# Side-chain replacements in a minibinder against a PepSY-like protein

The starting design was a 67-residue minibinder lying across the strands and N-terminal helix of its target, a beta-lactamase-inhibitor-like PepSY-like domain-containing protein from Bacteroidota. The structures and outcomes described here all came from prediction rather than measurement.

Target sequence: MKNILSKIFKFSSVSLPEAVKDSFFQKFGDSINVEWLHSDDFYEAIFYLEGIEYIAHFDSVGKLINLKKNLPIHATPEHIKQKAALHGELMNVIEIIEEEIVGYELIIRDEALIRYSLLLNEKGGLIQKNKL

Starting design: MRVYRDRGLPFEEFLEEKGFEEIDVSPDNPNLRLVRDRDGNLYVVIARFMYGYRIYDYDPDRDRFYR

Predicted starting complex, target first:
Amino acid sequence: MKNILSKIFKFSSVSLPEAVKDSFFQKFGDSINVEWLHSDDFYEAIFYLEGIEYIAHFDSVGKLINLKKNLPIHATPEHIKQKAALHGELMNVIEIIEEEIVGYELIIRDEALIRYSLLLNEKGGLIQKNKL
Amino acid sequence: MRVYRDRGLPFEEFLEEKGFEEIDVSPDNPNLRLVRDRDGNLYVVIARFMYGYRIYDYDPDRDRFYR
Repeated sequence: MKNILSKIFKFSSVSLPEAVKDSFFQKFGDSINVEWLHSDDFYEAIFYLEGIEYIAHFDSVGKLINLKKNLPIHATPEHIKQKAALHGELMNVIEIIEEEIVGYELIIRDEALIRYSLLLNEKGGLIQKNKL
Repeated sequence: MRVYRDRGLPFEEFLEEKGFEEIDVSPDNPNLRLVRDRDGNLYVVIARFMYGYRIYDYDPDRDRFYR
């Protein structure tokens, strides 16, 4: 019997503003495994919704600043996958939505097994490439 | 302070690199894993796919784990 994993796993001692709690519930009420962190400028929620990992950032008045979604590779737009192939093996796709502007962060691995983060705009234009 | 490791590494490769064997997965929280190293030490791993993995030591005698 799996006693330890049956416990609700909570790491956050963060006190959330009521506005943040209300906003999160309204937008993501069916979510599970929510973990909160408070940084200088935002409240960060990491959670699952419909089997997909999300990261949401809120300001202190409950405004959703940005949302990251861990896209399955098969659900990733073809032009994004094609751009990734120019750089190496596509390991992970992160869709980023900020102020209704869509972008993508790709984790790729080259032939030397070095991982990189590629930041793309919605059309697949390369904005930034960073070694991990 | 939150520490995540091995961003972009598939979970199976993470296990292999650490010498971990997956013992169990939470039925309610699929990102929670119980693992064991080659010496028999137990850990709880939080798999956050966009950030990587966070490893907590697990003490089965006290049923406690540490950040």

Binder residues Arg48 to Tyr51 rested on the target's strands, around Ile46, Glu53 and Ile55. Binder Arg7 and Glu13 formed salt bridges with target Glu105 and Arg109, while binder Leu34 and Phe65 met the helix. Each mutant was made from, and compared with, the best design so far, and its replacements were carried forward only where stated. Replaced residues always belong to the binder.

1. Lys18Leu + Arg62Thr changed a helix residue and a loop residue, neither in steady contact with the target. The pair was predicted to be harmful. No reliable pose emerged, which the earlier contacts did not explain.

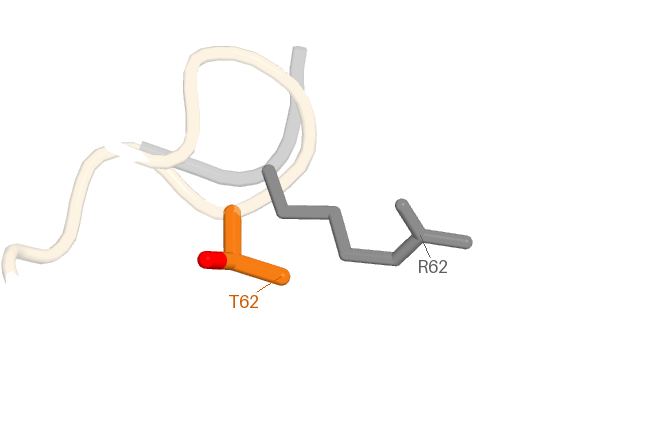
Arg62Thr overlaid on the earlier pose, with the old side chain gray and the new orange; target residues, blue elsewhere, are too distant to appear. These views use one predicted model apiece and draw its polar contacts as dashes; only those that persist from model to model count as bonds in the text.

2. Asn29Asp + Arg48Ser + Phe65Leu altered residues touching, respectively, target Asn33, Glu35 (a salt bridge) and Ile46, and Ile4 and Phe11. The modelled interface was about as good as before. Binder Ser48 hydrogen-bonded to target Glu53, perhaps offsetting the lost bridge, and binder Leu65 still met target Ile4.

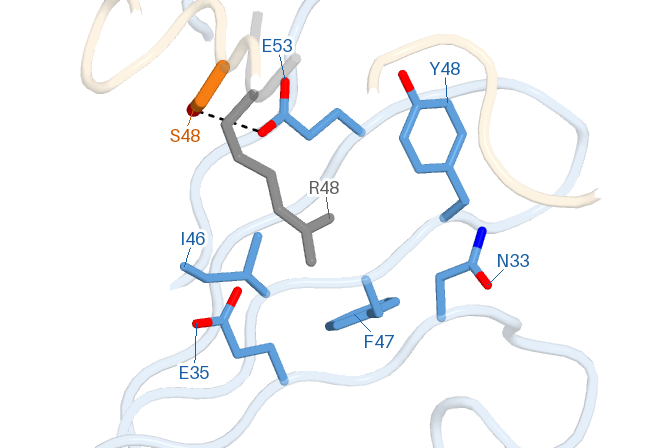
Arg48Ser with target Glu35, Ile46 and Glu53.

3. Asp24Glu + Met50Glu replaced a strand residue against target Leu5 and a loop methionine nestled among target Glu53, Ile55, Lys68 and Ile94. The modelled interaction got weaker, and the binder could not be placed with confidence. A carboxylate may suit the methionine's partly nonpolar, partly acidic site poorly.

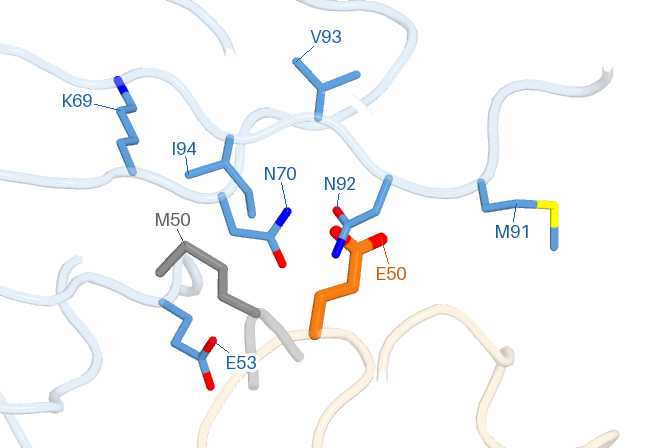
Met50Glu overlaid on the earlier pose, with target Glu53, Asn70 and Ile94.

4. Val25Ala shortened a strand residue that grazed target Leu5. It was predicted to be harmless, with no gain. Alanine made the same marginal contact, suggesting that valine contributed little.

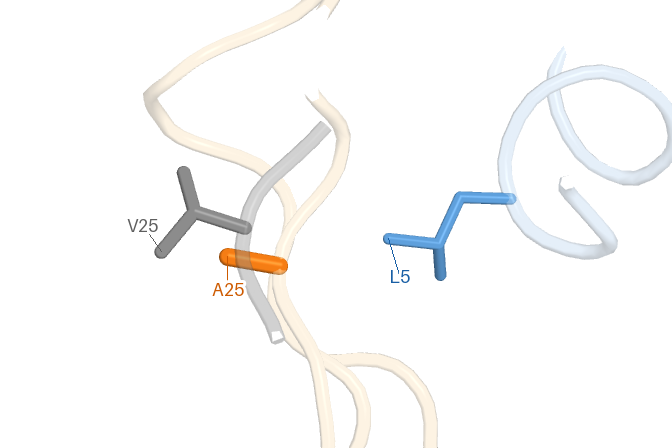
Val25Ala beside target Leu5.

5. Asp24Glu + Val25Tyr enlarged both of these strand neighbours of target Leu5. The modelled interaction was essentially unchanged. Neither new residue held a steady contact, so these contacts appeared dispensable, making Met50Glu the likelier cause in mutant 3.

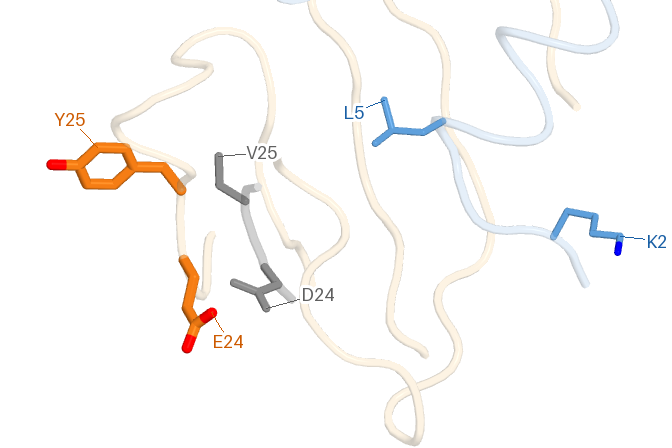
Asp24Glu + Val25Tyr with target Lys2 and Leu5.

6. Arg48Asn + Arg67Asp replaced the strand arginine paired with target Glu35 and a loop arginine without a steady partner. The modelled interface improved, and both were kept. Binder Asn48 only brushed target Glu35, Ile46 and Glu53, and binder Asp67 stayed free, so the new contacts offered no clear explanation.

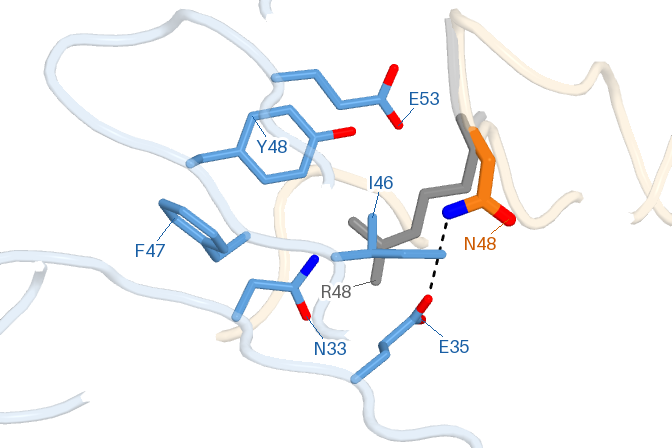
Arg48Asn with target Glu35, Ile46 and Glu53.

7. Asp6Val + Pro27Glu + Asp63Arg changed an aspartate grazing target Arg115, a proline against target Asn3 and an aspartate near target Ile4 and Lys7. The modelled interface deteriorated. Binder Arg63 bonded to the backbone of target Ile4 and Phe9, but the pose shifted and binder Phe49 lost its backbone bond to target Glu53. Losses on the strands may have outweighed gains at the helix.

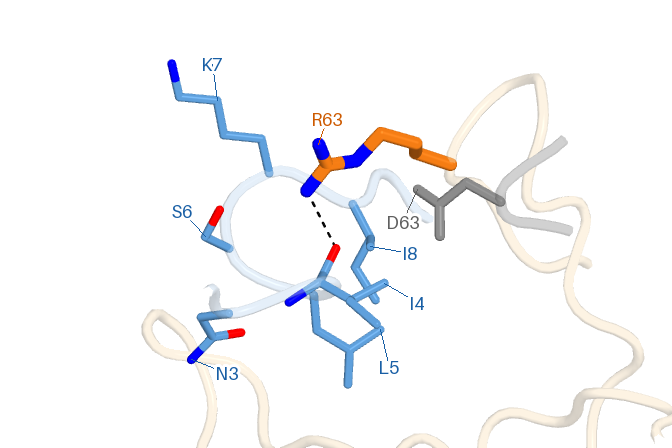
Asp63Arg with target Ile4, Lys7 and Ile8.

8. Asn48Ser + Arg64Glu + Asp67Arg replaced the lightly engaged asparagine, an arginine near the like-charged target Lys7, and the free aspartate. The combination was predicted to be harmless but no better. Binder Ser48 hydrogen-bonded to target Glu53, suggesting that another small polar residue fitted there; removing the like-charge pairing brought no evident benefit.

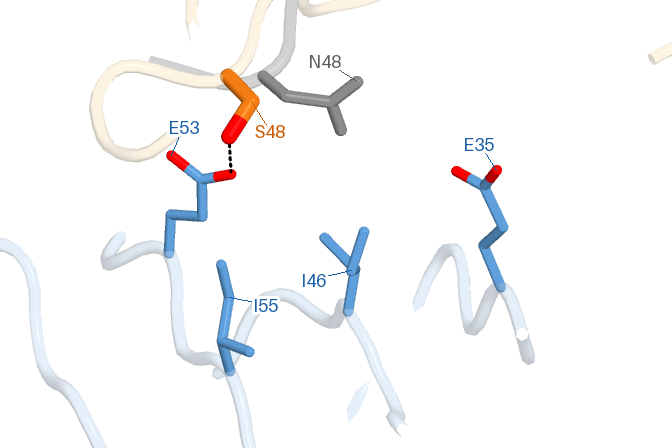
Asn48Ser with target Glu35, Ile46, Glu53 and Ile55.

9. Pro27Glu + Met50Gln changed the proline on target Asn3 and the methionine among target Glu53, Ile55, Lys68 and Ile94. The modelled interaction got stronger, and both were carried forward. In a shifted pose, binder Gln50 lay against target Ile55 and hydrogen-bonded to Lys68, while binder Glu27 had no steady partner. A neutral amide plausibly suited this mixed site.

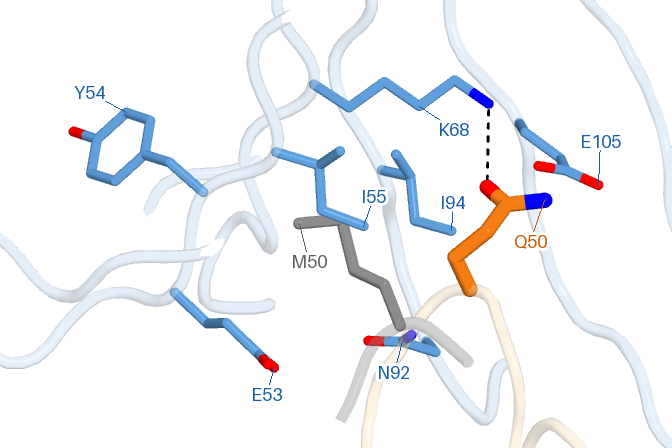
Met50Gln with target Glu53, Ile55, Lys68 and Ile94.

10. Arg7Tyr + Asp63Gln + Phe65Ile replaced the salt-bridge partners of target Glu105 and Lys7, and a ring against target Ile8 and Phe9. The modelled interface deteriorated sharply, leaving no dependable pose. Loss of the charge pairs was a likely cause, though no replacement was tested alone.

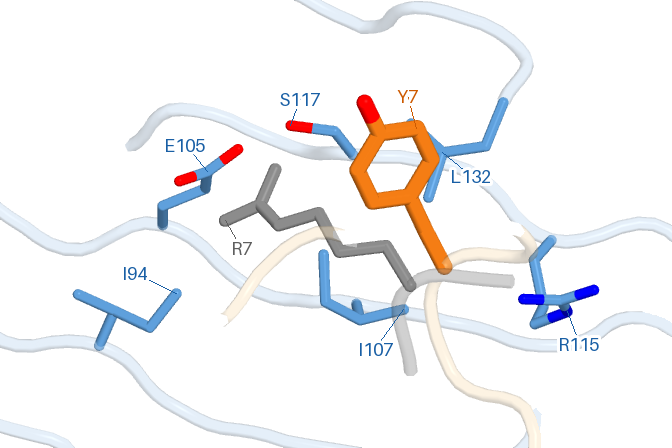
Arg7Tyr overlaid on the earlier pose, with target Glu105 and Arg115.

11. Met1Pro + Ser26Asp + Asp28Arg altered the binder's free N-terminus and loop residues contacting target Leu5 and Asn33. The set was predicted to be helpful and was retained. Binder Asp26 hydrogen-bonded to the backbone of target Leu5, binder Arg28 met target Asn3, and binder Phe49 regained its backbone bond to target Glu53. Aspartate readily accepts backbone hydrogen bonds near the start of a helix, which may have contributed.

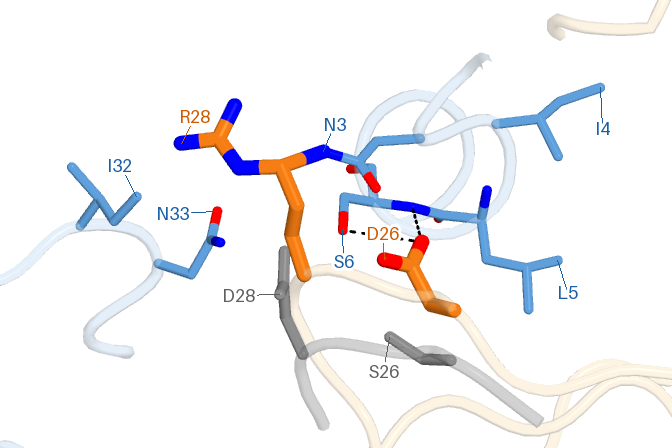
Ser26Asp + Asp28Arg with target Asn3, Leu5 and Asn33.

12. Gln50Met reverted the glutamine, which now hydrogen-bonded to the backbone of target Glu53 and touched Ile55, Lys68, Asn70 and Ile94. The modelled interaction got weaker. Methionine packed more widely, reaching target Tyr54 and Lys69, so this single replacement suggested that the amide's hydrogen bonding mattered more than extra packing.

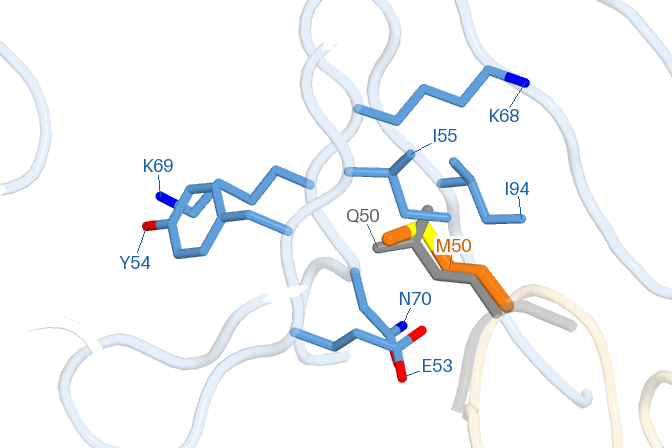
Gln50Met with target Glu53, Tyr54, Ile55 and Lys68.

13. Phe49Ile + Tyr58Gln + Phe65Tyr changed a loop residue on target Glu53, Asn70 and Asn92, and strand residues near target Ile4. The modelled interface neither improved nor deteriorated appreciably. Binder Ile49 preserved the packing and backbone bonds, implying that a ring was unnecessary there. Binder Gln58 and Tyr65 made little or no contact.

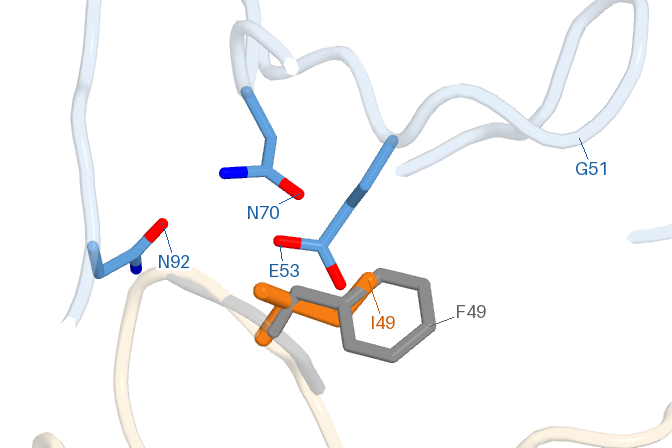
Phe49Ile with target Glu53, Asn70 and Asn92.

14. Tyr51Arg replaced a strand tyrosine that hydrogen-bonded to target Glu44 and covered Ile46 and Ile55. It was predicted to be very harmful. Arginine formed a salt bridge with target Glu44 but no longer covered Ile46; charge pairing apparently could not substitute for a ring on this nonpolar patch.

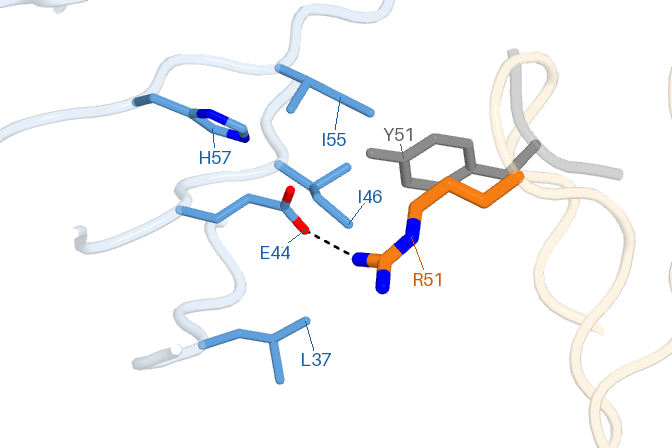
Tyr51Arg with target Glu44, Ile46 and Ile55.

15. Asn48Val exchanged an amide then hydrogen-bonded to target Tyr48 for a branched nonpolar group. The modelled interaction got much weaker. Valine settled against target Ile46 and Ile55, the pose moved, and binder Tyr51 lost contact with target Ile46. Besides lacking a side-chain hydrogen bond, valine may have displaced the tyrosine.

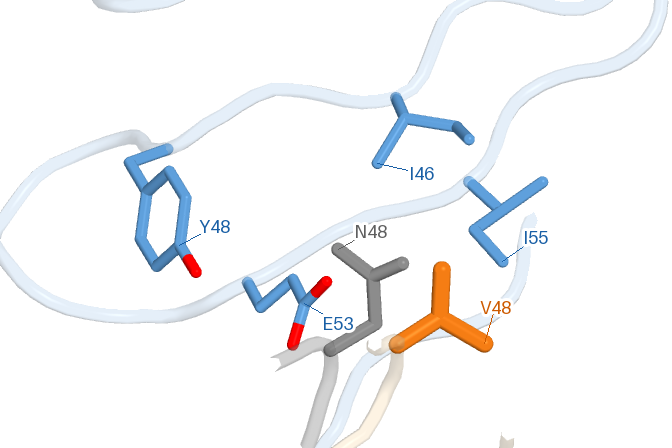
Asn48Val with target Ile46, Tyr48, Glu53 and Ile55.

16. Val25Pro + Gln50Glu changed a strand residue with no steady contact and the glutamine bonded to target Glu53. The modelled interface deteriorated. Binder Glu50 paired with target Lys68 but sat near target Glu105. Repulsion would be consistent with mutant 3, although proline might also have strained the strand.

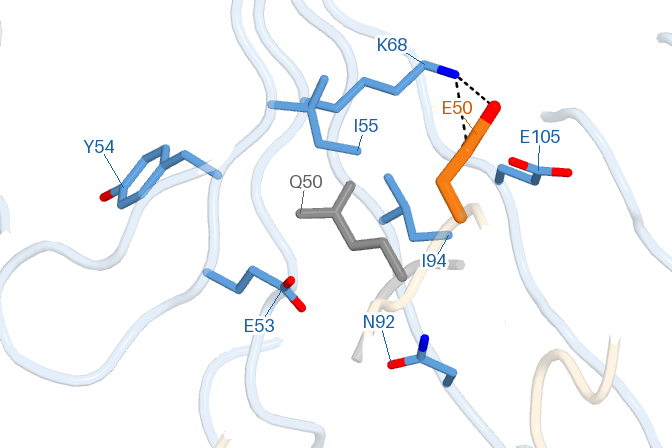
Gln50Glu with target Glu53, Lys68 and Glu105.

17. Phe11Ser replaced a residue in the binder's first helix that had no steady target contact. The modelled interface improved, and serine was kept. It made no steady contact either, so any effect was presumably indirect.

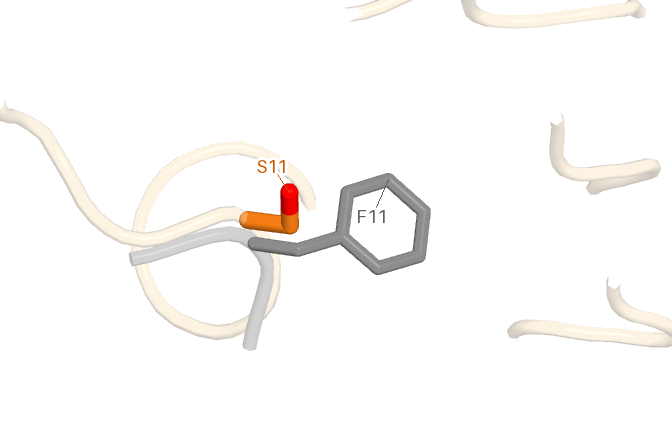
Phe11Ser, with no target residue near enough to show.

18. Arg28Phe + Phe49Asp + Tyr51Ala replaced an arginine on target Ile32, a ring now among target Glu53, Ile55, Lys68 and Ile94, and the tyrosine on target Glu44 and Ile46. Together they were predicted to be strongly harmful, and no reliable pose was found. Stripping the central nonpolar packing was the probable cause, though individual effects could not be separated.

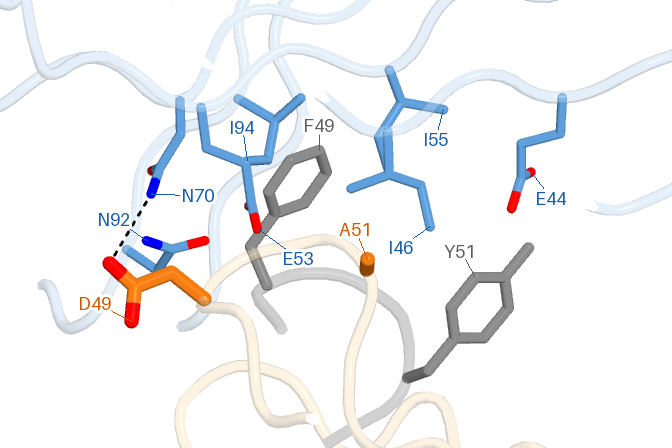
Phe49Asp + Tyr51Ala with target Glu44, Ile46, Glu53 and Ile55.

19. Asp6Val + Asp26Ser + Asn29Phe altered loop residues that, respectively, formed a salt bridge with target Arg115, touched target Ile4 and Leu5, and hydrogen-bonded to target Asn33. The modelled interaction got far weaker, and the binder's placement became uncertain. Losing several polar side chains around the rim may have been responsible.

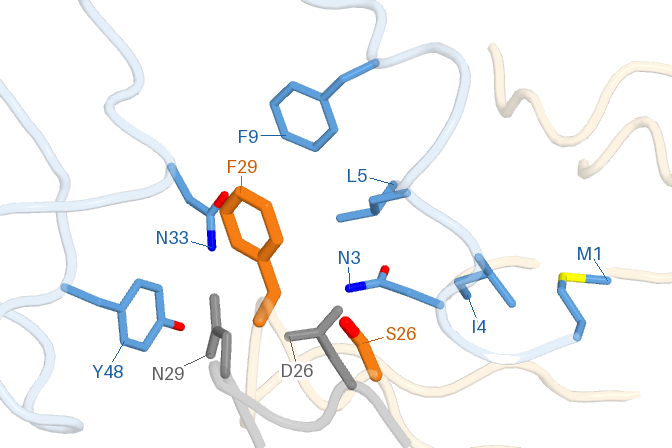
Asp26Ser + Asn29Phe with target Ile4, Leu5, Asn33 and Tyr48.

Mutant 17 was the best design overall, with a confidently modelled interface far better than that of the start. It carried Met1Pro + Phe11Ser + Ser26Asp + Pro27Glu + Asp28Arg + Arg48Asn + Met50Gln + Arg67Asp.

Final design: PRVYRDRGLPSEEFLEEKGFEEIDVDERNPNLRLVRDRDGNLYVVIANFQYGYRIYDYDPDRDRFYD

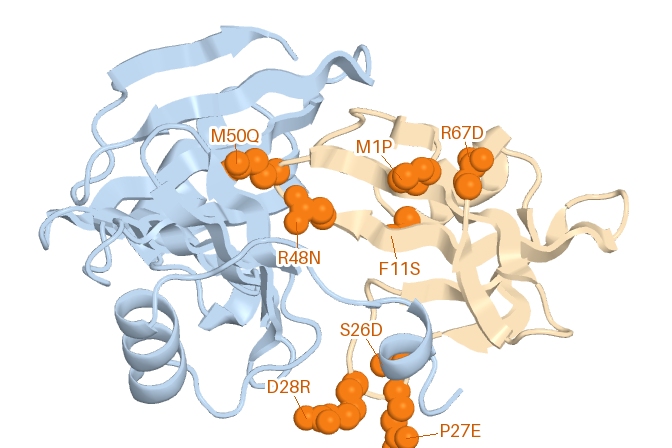
The final complex, with the target pale blue, the binder pale orange and side chains differing from the start as orange spheres.

The predictions favored an interface centred on binder positions 48 to 51. Position 48 suited a small polar residue able to hydrogen-bond to target Glu53 or Tyr48. Position 49 accepted phenylalanine or isoleucine, with its backbone bonded to target Glu53. Position 50 did best with neutral glutamine near target Ile55 and Lys68, and position 51 with tyrosine spanning target Glu44 and Ile46. Evidence for the rim came only from combined replacements, but it favored keeping binder Asp6, Arg7 and Asp63 opposite target Arg115, Glu105 and Lys7, binder Asp26 at the target helix, and a polar residue at binder position 29.

The clearest choices to avoid in the binder were valine at 48 and arginine at 51, followed by methionine and probably glutamate at 50. Neither a new salt bridge nor wider packing guaranteed a stronger predicted interaction.